The target was a DUF371 domain-containing protein from Nitrososphaerota.

Target sequence: MICEVSFRGHDCIRSNHERTVEVTTGSDLTPAGDCILGVGASAGCAGLPAGIREALRRPGARVRCTFEAGGHSFTVSGHGDPGLVLSDPHDIVLRRSSFICPRTMAVRCDKASDMAPRGMVRALREPGAGGRLVISVD

Starting nanobody, numbered sequentially along the chain: EVQLVESGGGLVQPGRSLTLSCAASGFTVSSYAMGWYRQAPGKQRELVAAIEDGDTVYADSVKGRFTISRDNAKNSIYLQMNSLRPEDTALYYCARENVEDFTVDIVWGQGTQVTVSS

Predicted starting complex, target first:
Amino acid sequence: MICEVSFRGHDCIRSNHERTVEVTTGSDLTPAGDCILGVGASAGCAGLPAGIREALRRPGARVRCTFEAGGHSFTVSGHGDPGLVLSDPHDIVLRRSSFICPRTMAVRCDKASDMAPRGMVRALREPGAGGRLVISVD
Amino acid sequence: EVQLVESGGGLVQPGRSLTLSCAASGFTVSSYAMGWYRQAPGKQRELVAAIEDGDTVYADSVKGRFTISRDNAKNSIYLQMNSLRPEDTALYYCARENVEDFTVDIVWGQGTQVTVSS
């Protein structure tokens, strides 16, 4: 099962956190938000298609998230969980840990935002930059 | 050596407050998901509160009364427990979560007893 979330760049994007990667519907970003790879996202967890949200909660769900921007591709693999809340209207967070809160879409992920290609991060800092997050749940 | 040392437990009357502390050594608390769990006699250990980065979660039974916090300079986490009730009586544990090879590994402290009784 597959869906797509669009997002925009921002000149403060650092994408340099060792444990998480995030997109947010919010438009403001400071350098302190170092896990954020995209702003102005078309959906948070609550806005994901009902079928995707249901699939993420199935036991053993596998998740693959591909960020595409500026001619670069960055793929994070992880897991869903029956305990996922998926109620946050603004944020989508992928975590290397198993921590679940309303913003958490995937847990036990293999990568975080510090592993995003630096060329992608640089491209996302340019005016008018955008990208997409492709979510695949098996 | 990874260690978690809890303190601040005790006997208190209903409606009062306590602050639990957990001092960590051998790792940096800000690099992990950290939490407080509790176990009452004859019951299973249950999550009370957890923190990762700026996100916090709470058990429904403690929402609005308990607050988890982190002090990175002291390498510690805390649990502020307000409006204590007899049903909050339990042994409280500090915990660090780590995930390797998709396996969750939890390091526990020794626990600190909280008893709420008149």

All structures and effects described here were predicted, and none came from a binding measurement.

The first trial introduced Val57→Leu + Val104→Ala into the nanobody, and predicted affinity fell sharply. In the starting design, Val57 in CDR2 lay against target Phe99 and Cys101, whereas Val104 in CDR3 only grazed target Ser98. The variant could not be placed reliably on the target. A longer leucine may have crowded the hydrophobic contact, but its effect could not be separated from that of the alanine.

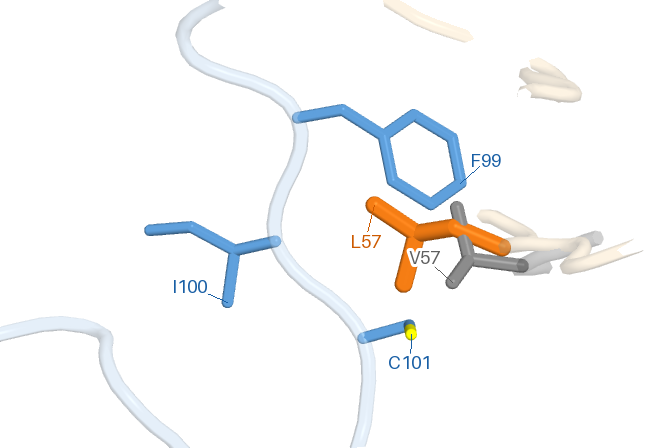
Val57→Leu beside target Phe99, Ile100 and Cys101, with the old side chain in gray, the new one in orange and target residues in blue. Throughout, dashed lines are the polar contacts of just the one model drawn; a bond that most other predictions lack is treated as absent in the text.

Phe102→Ser, in CDR3, increased predicted affinity. The phenylalanine had rested against target His79 and Arg108. Serine stayed in contact with His79 and formed a hydrogen bond to it, while its backbone hydrogen-bonded to Arg108. This polar part of the target therefore seemed better served by a hydrogen-bonding residue than by a bulky nonpolar ring. The variant became the parent sequence, on which the next substitutions were made.

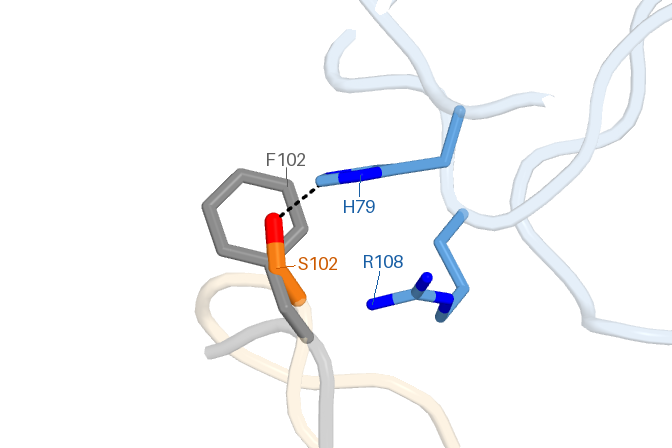
Phe102→Ser with target His79 and Arg108.

With Glu97→Asp, also in CDR3, the design ranked far worse than the parent sequence. Glu97 had lain against target Ser98 and hydrogen-bonded to both its backbone and its side chain; with aspartate, no dependable binding mode emerged. Because aspartate keeps the charge but is one methylene shorter, the result suggested that the carboxylate needed the full reach of glutamate.

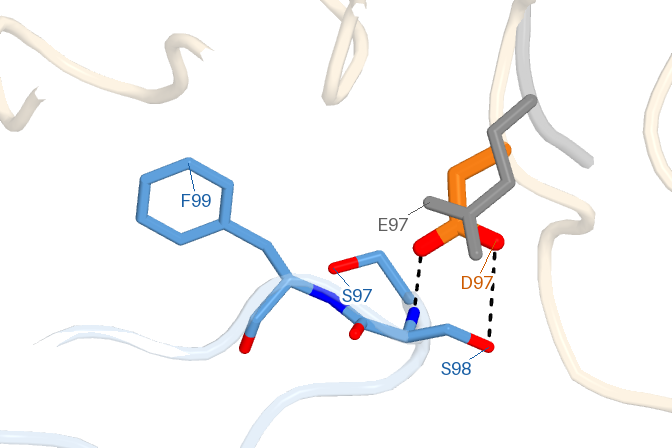
Glu97→Asp with target Ser97, Ser98 and Phe99.

Ser30→Asp + Val104→Gln was predicted to be strongly deleterious. In the parent sequence, the backbone of Ser30 in CDR1 hydrogen-bonded to target Arg19, and Val104 now leaned on target Arg108. The modelled complex was too uncertain for new contacts to be assigned. A backbone bond need not depend on the side chain, so the added charge or the loss of valine's nonpolar contact were possible causes, although neither was tested alone.

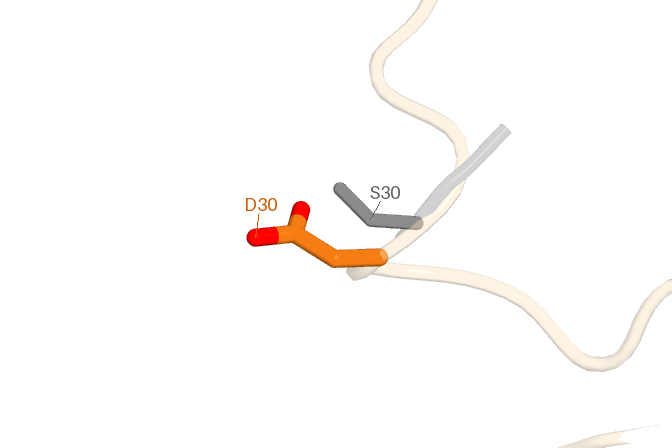
Ser30→Asp, with no target residue near enough to be drawn.

Predicted affinity decreased with Asp53→Asn in CDR2. The aspartate had formed a salt bridge with target Arg19 and a hydrogen bond to target His17. With the similarly sized but neutral amide, the nanobody bound in a different orientation, in which Asn53 made only marginal contact with target Ala32 and Cys35. The carboxylate may thus have helped to hold the loop in its original place.

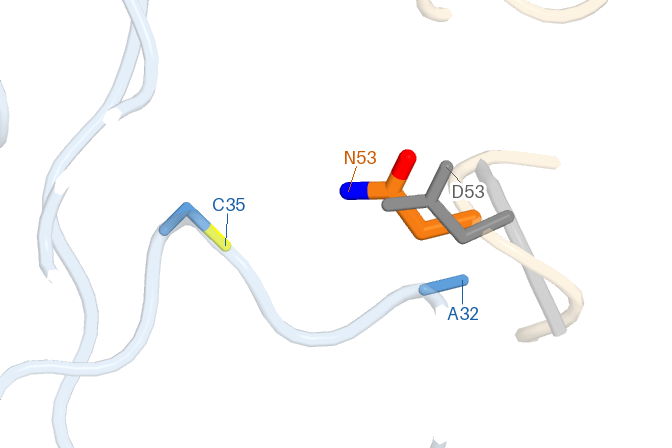
Asp53→Asn near target Ala32 and Cys35, with the previous binder superimposed on the new pose.

Ser30→Trp + Ser102→Gln was predicted to be neutral. Trp30 preserved the backbone hydrogen bond to target Arg19, as might be expected of an interaction that does not use the side chain. Gln102 gave up serine's hydrogen bond to target His79, but lay against His79 and Arg108 and bonded to the backbones of target Ser77 and Arg108. One set of polar contacts apparently replaced another, and the pair was not carried forward.

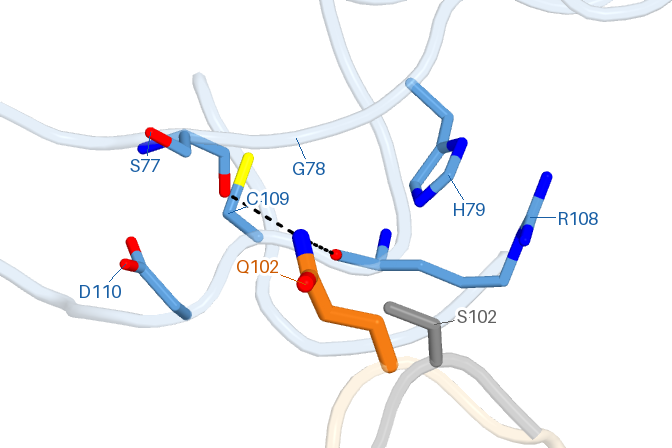
Ser102→Gln among target Ser77, Gly78, His79, Arg108, Cys109 and Asp110.

The next trial, Ala33→Tyr + Val99→Ile, produced a large fall in predicted affinity. Ala33 in CDR1 had been just within reach of target Ser97 and Phe99, and the binder's Val99 in CDR3 had fitted against target Ser97 and Arg108. No reliable complex was obtained for the variant. Both substitutions added bulk close to the target, which made crowding a plausible explanation at either position.

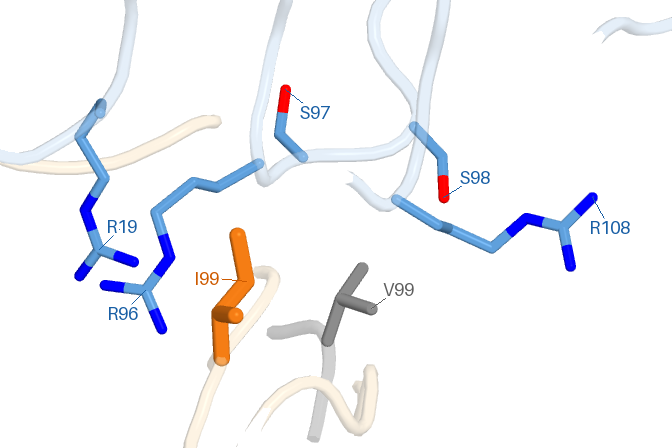
Val99→Ile with target Arg19, Arg96, Ser97, Ser98 and Arg108.

Ser102→Glu left predicted affinity essentially unchanged. Like serine, glutamate touched target His79 and hydrogen-bonded to it. It also reached target Arg62 to form a salt bridge, but the backbone hydrogen bond to target Arg108 disappeared. The gain and the loss may have offset each other, particularly as salt bridges open to solvent often contribute little. Ser102 was retained.

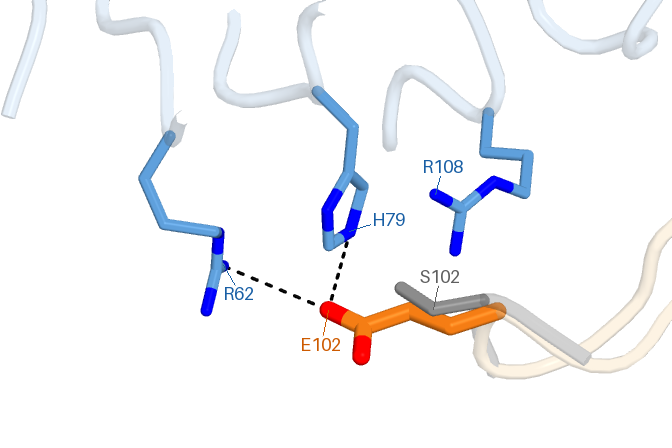
Ser102→Glu with target Arg62, His79 and Arg108.

The variant carrying Ala33→Val + Ile51→Val ranked about level with the parent sequence. Val33 made fuller contact with target Phe99 than alanine had, while position 51 in CDR2 remained at the fringe of the same residue. These modest changes in nonpolar volume were tolerated together, but the closer contact brought no evident benefit, and neither was kept.

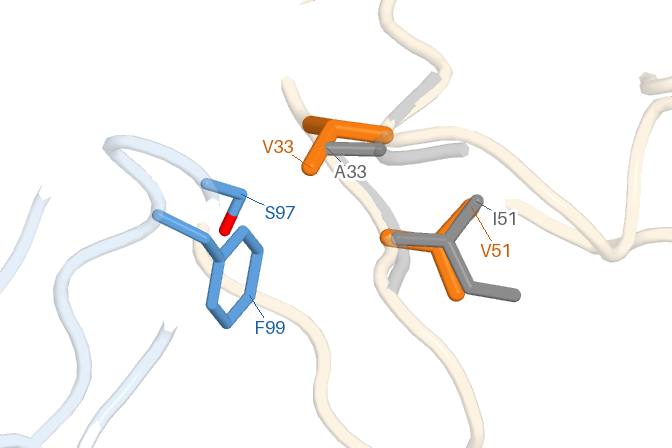
Ala33→Val + Ile51→Val with target Ser97 and Phe99.

Ile51→Leu + Val57→Trp lowered predicted affinity greatly. Ile51 had only brushed target Phe99, whereas Val57 had sat directly against target Phe99 and Cys101. The variant had no well-defined position on the target. Leucine and tryptophan at position 57 had now each accompanied a large loss, consistent with a site that had room for little more than valine, although a second substitution was present in both cases.

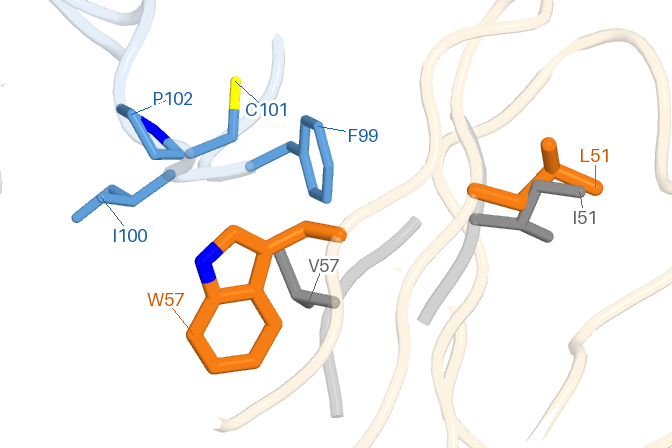
Ile51→Leu + Val57→Trp with target Phe99, Ile100, Cys101 and Pro102.

For Ser31→Asp + Glu97→Ser, the predicted effect was strongly deleterious. The backbone of Ser31 in CDR1 had hydrogen-bonded to target Arg19, and Glu97 had engaged target Ser98. The new contacts could not be determined with any confidence. Serine was probably too short to replace glutamate, in keeping with the earlier aspartate result at position 97, but the new charge at position 31 may also have contributed.

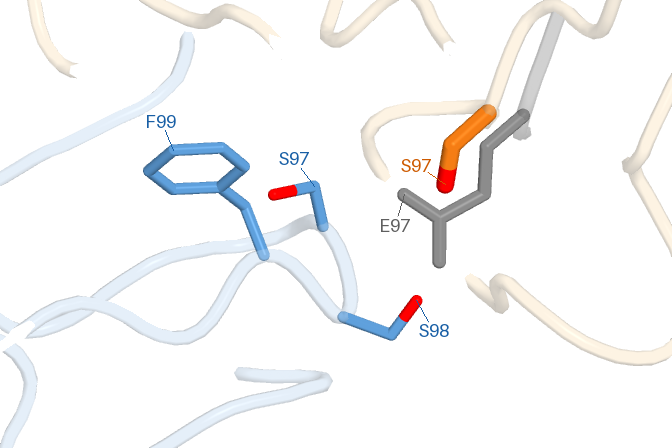
Glu97→Ser with target Ser97, Ser98 and Phe99.

Glu52→Val, in CDR2, ranked far worse. The glutamate had combined a salt bridge to target Arg95, a hydrogen bond to target Ser97 and contact with target Phe99. Without it, the prediction did not settle on a credible complex. A short, branched hydrocarbon can supply neither polar interaction, so the result suggested that nonpolar character alone was insufficient here, despite the neighbouring aromatic ring.

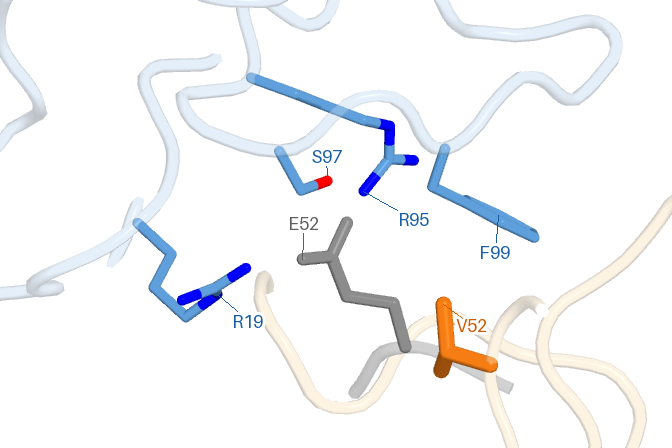
Glu52→Val with target Arg19, Arg95, Ser97 and Phe99.

Predicted affinity fell steeply with Glu97→His. Histidine still hydrogen-bonded to the side chain of target Ser98, but lacked glutamate's bond to the backbone and its close fit against that residue. The disturbance extended along CDR3: the binder's Val99 lost contact with target Arg108, and its Ser102 lost the hydrogen bonds to target His79 and Arg108. Glu97 therefore appeared to position the rest of the loop as well as making contacts of its own.

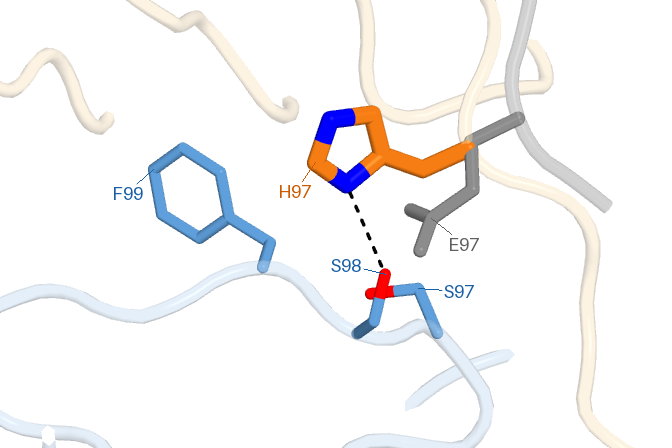
Glu97→His with target Ser97, Ser98 and Phe99.

Gly54→Arg, in CDR2, was predicted to be beneficial. Glycine had made no persistent contact with the target, and arginine only skimmed target Ala32. The larger changes lay elsewhere, as binder Ser31 gained a hydrogen bond to target Glu18, while target Arg19 lost both its bond to the backbone of binder Ser30 and its salt bridge with binder Asp53. Replacing a flexible glycine may have shifted how the loops sat, but the contacts did not clearly explain the gain. Arg54 joined Ser102 in the parent sequence.

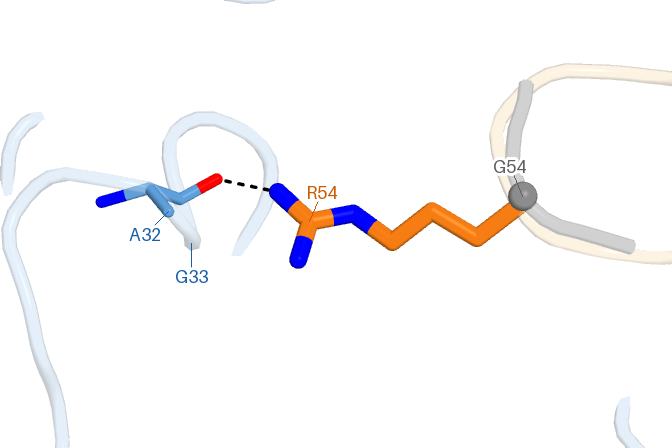
Gly54→Arg with target Ala32 and Gly33.

On this background, Asp53→Thr + Glu97→Asn caused a large decrease in predicted affinity. Asp53 had rested against target His17 and hydrogen-bonded to it, whereas threonine made only glancing contacts with target His17, Thr20, Arg95 and Arg103. Asn97 kept the hydrogen bonds to the backbone and side chain of target Ser98, but no longer fitted closely against it. Each substitution removed a negative charge facing an arginine-rich surface, and either or both could have been responsible.

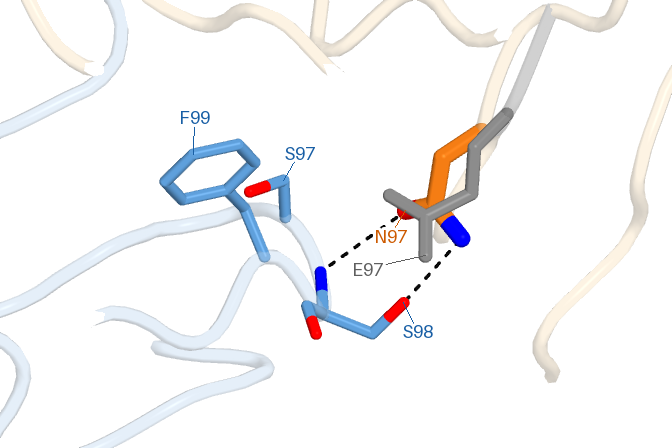
Glu97→Asn with target Ser97, Ser98 and Phe99.

Ser102→Asp had no appreciable effect on predicted affinity. In the current parent sequence, Ser102 held the target only through its backbone hydrogen bond to Arg108. Aspartate exchanged this for a hydrogen bond and close contact with target His79. Together with the glutamine and glutamate variants, this suggested that several neutral polar or acidic side chains served about equally well. Serine again stayed in place.

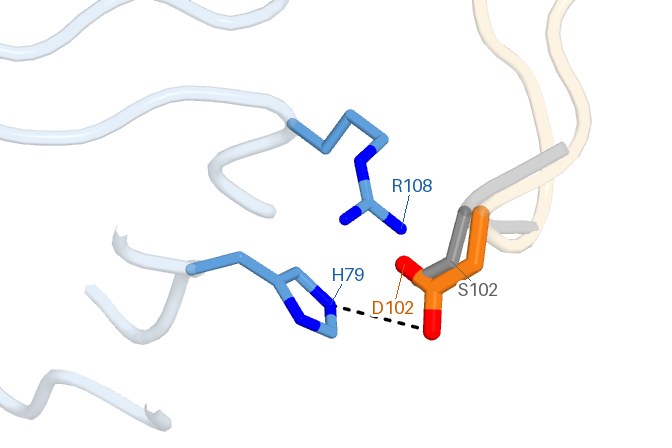
Ser102→Asp with target His79 and Arg108.

Predicted affinity rose with Asp105→Asn + Ile106→Leu. Neither of these CDR3 positions made lasting contact with the target before or after substitution, but the binder's Glu97 gained contact with target Ser97. Direct contacts thus did not account for the improvement. An indirect effect on loop shape or charge was possible, and could not be assigned to either substitution alone. Both were incorporated into the parent sequence.

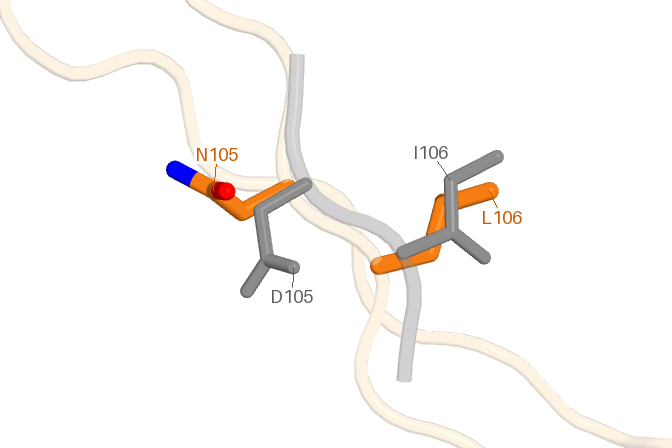
Asp105→Asn + Ile106→Leu, with no target residue near enough to be drawn.

Val99→Leu + Ser102→Arg ranked far worse than that parent sequence. Val99 had lain against target Ser97 and Arg108; leucine kept the Ser97 contact but met target Arg19 and Arg96 in place of Arg108. Arg102 lost serine's hydrogen bonds to target His79 and Arg108 and retained only faint contact with the latter. Repulsion between the arginines and displacement of the loop by leucine were both plausible, and the trial did not distinguish them.

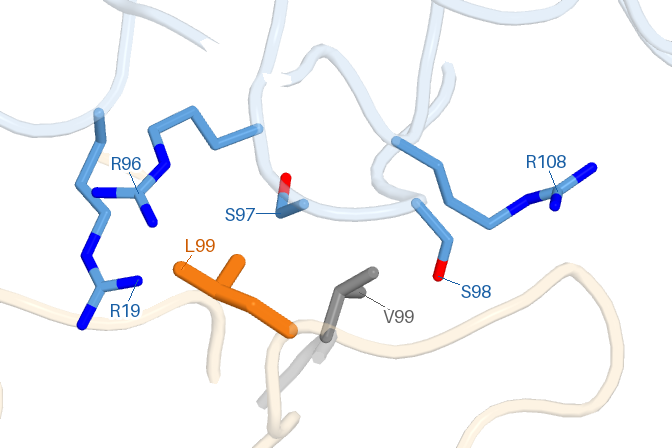
Val99→Leu with target Arg19, Arg96, Ser97, Ser98 and Arg108.

The best design overall carried Gly54→Arg + Phe102→Ser + Asp105→Asn + Ile106→Leu. It ranked far better than the starting nanobody, and its interface was predicted with confidence.

Final sequence: EVQLVESGGGLVQPGRSLTLSCAASGFTVSSYAMGWYRQAPGKQRELVAAIEDRDTVYADSVKGRFTISRDNAKNSIYLQMNSLRPEDTALYYCARENVEDSTVNLVWGQGTQVTVSS

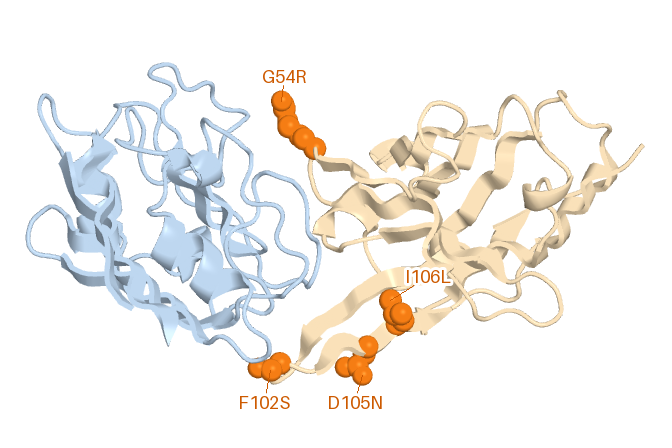
The whole final complex, with the target in pale blue, the binder in pale orange and the side chains that differ from the start as orange spheres.

Taken together, the predictions favored a binder that met the target's arginine-rich surface with acidic side chains and surrounded target Phe99 with small nonpolar ones. In CDR2, Glu52 bonded to target Arg95 and Ser97, and Asp53 to target His17. Asp55, which was never varied, formed salt bridges with target Arg95 and Arg103. Binder Ala50, also untested, and Val57 lay against target Phe99, while Ser31 in CDR1 hydrogen-bonded to target Glu18 and Arg19.

In CDR3, the predictions favored glutamate specifically at position 97, where it reached both the backbone and the side chain of target Ser98. They retained valine at position 99, against target Ser97 and Arg108, and preferred serine to phenylalanine at position 102, where glutamine and the acidic residues were also tolerated. Arg54 and the Asn105 and Leu106 pair were favored despite making little or no direct contact.

The clearest changes to avoid were shortening or replacing Glu97 and removing the carboxylate of Glu52 or Asp53. Larger side chains at binder positions 57 and 99, tyrosine at 33, arginine at 102, aspartate at 30 or 31 and replacement of Val104 also accompanied large predicted losses, although each was tested only alongside another substitution.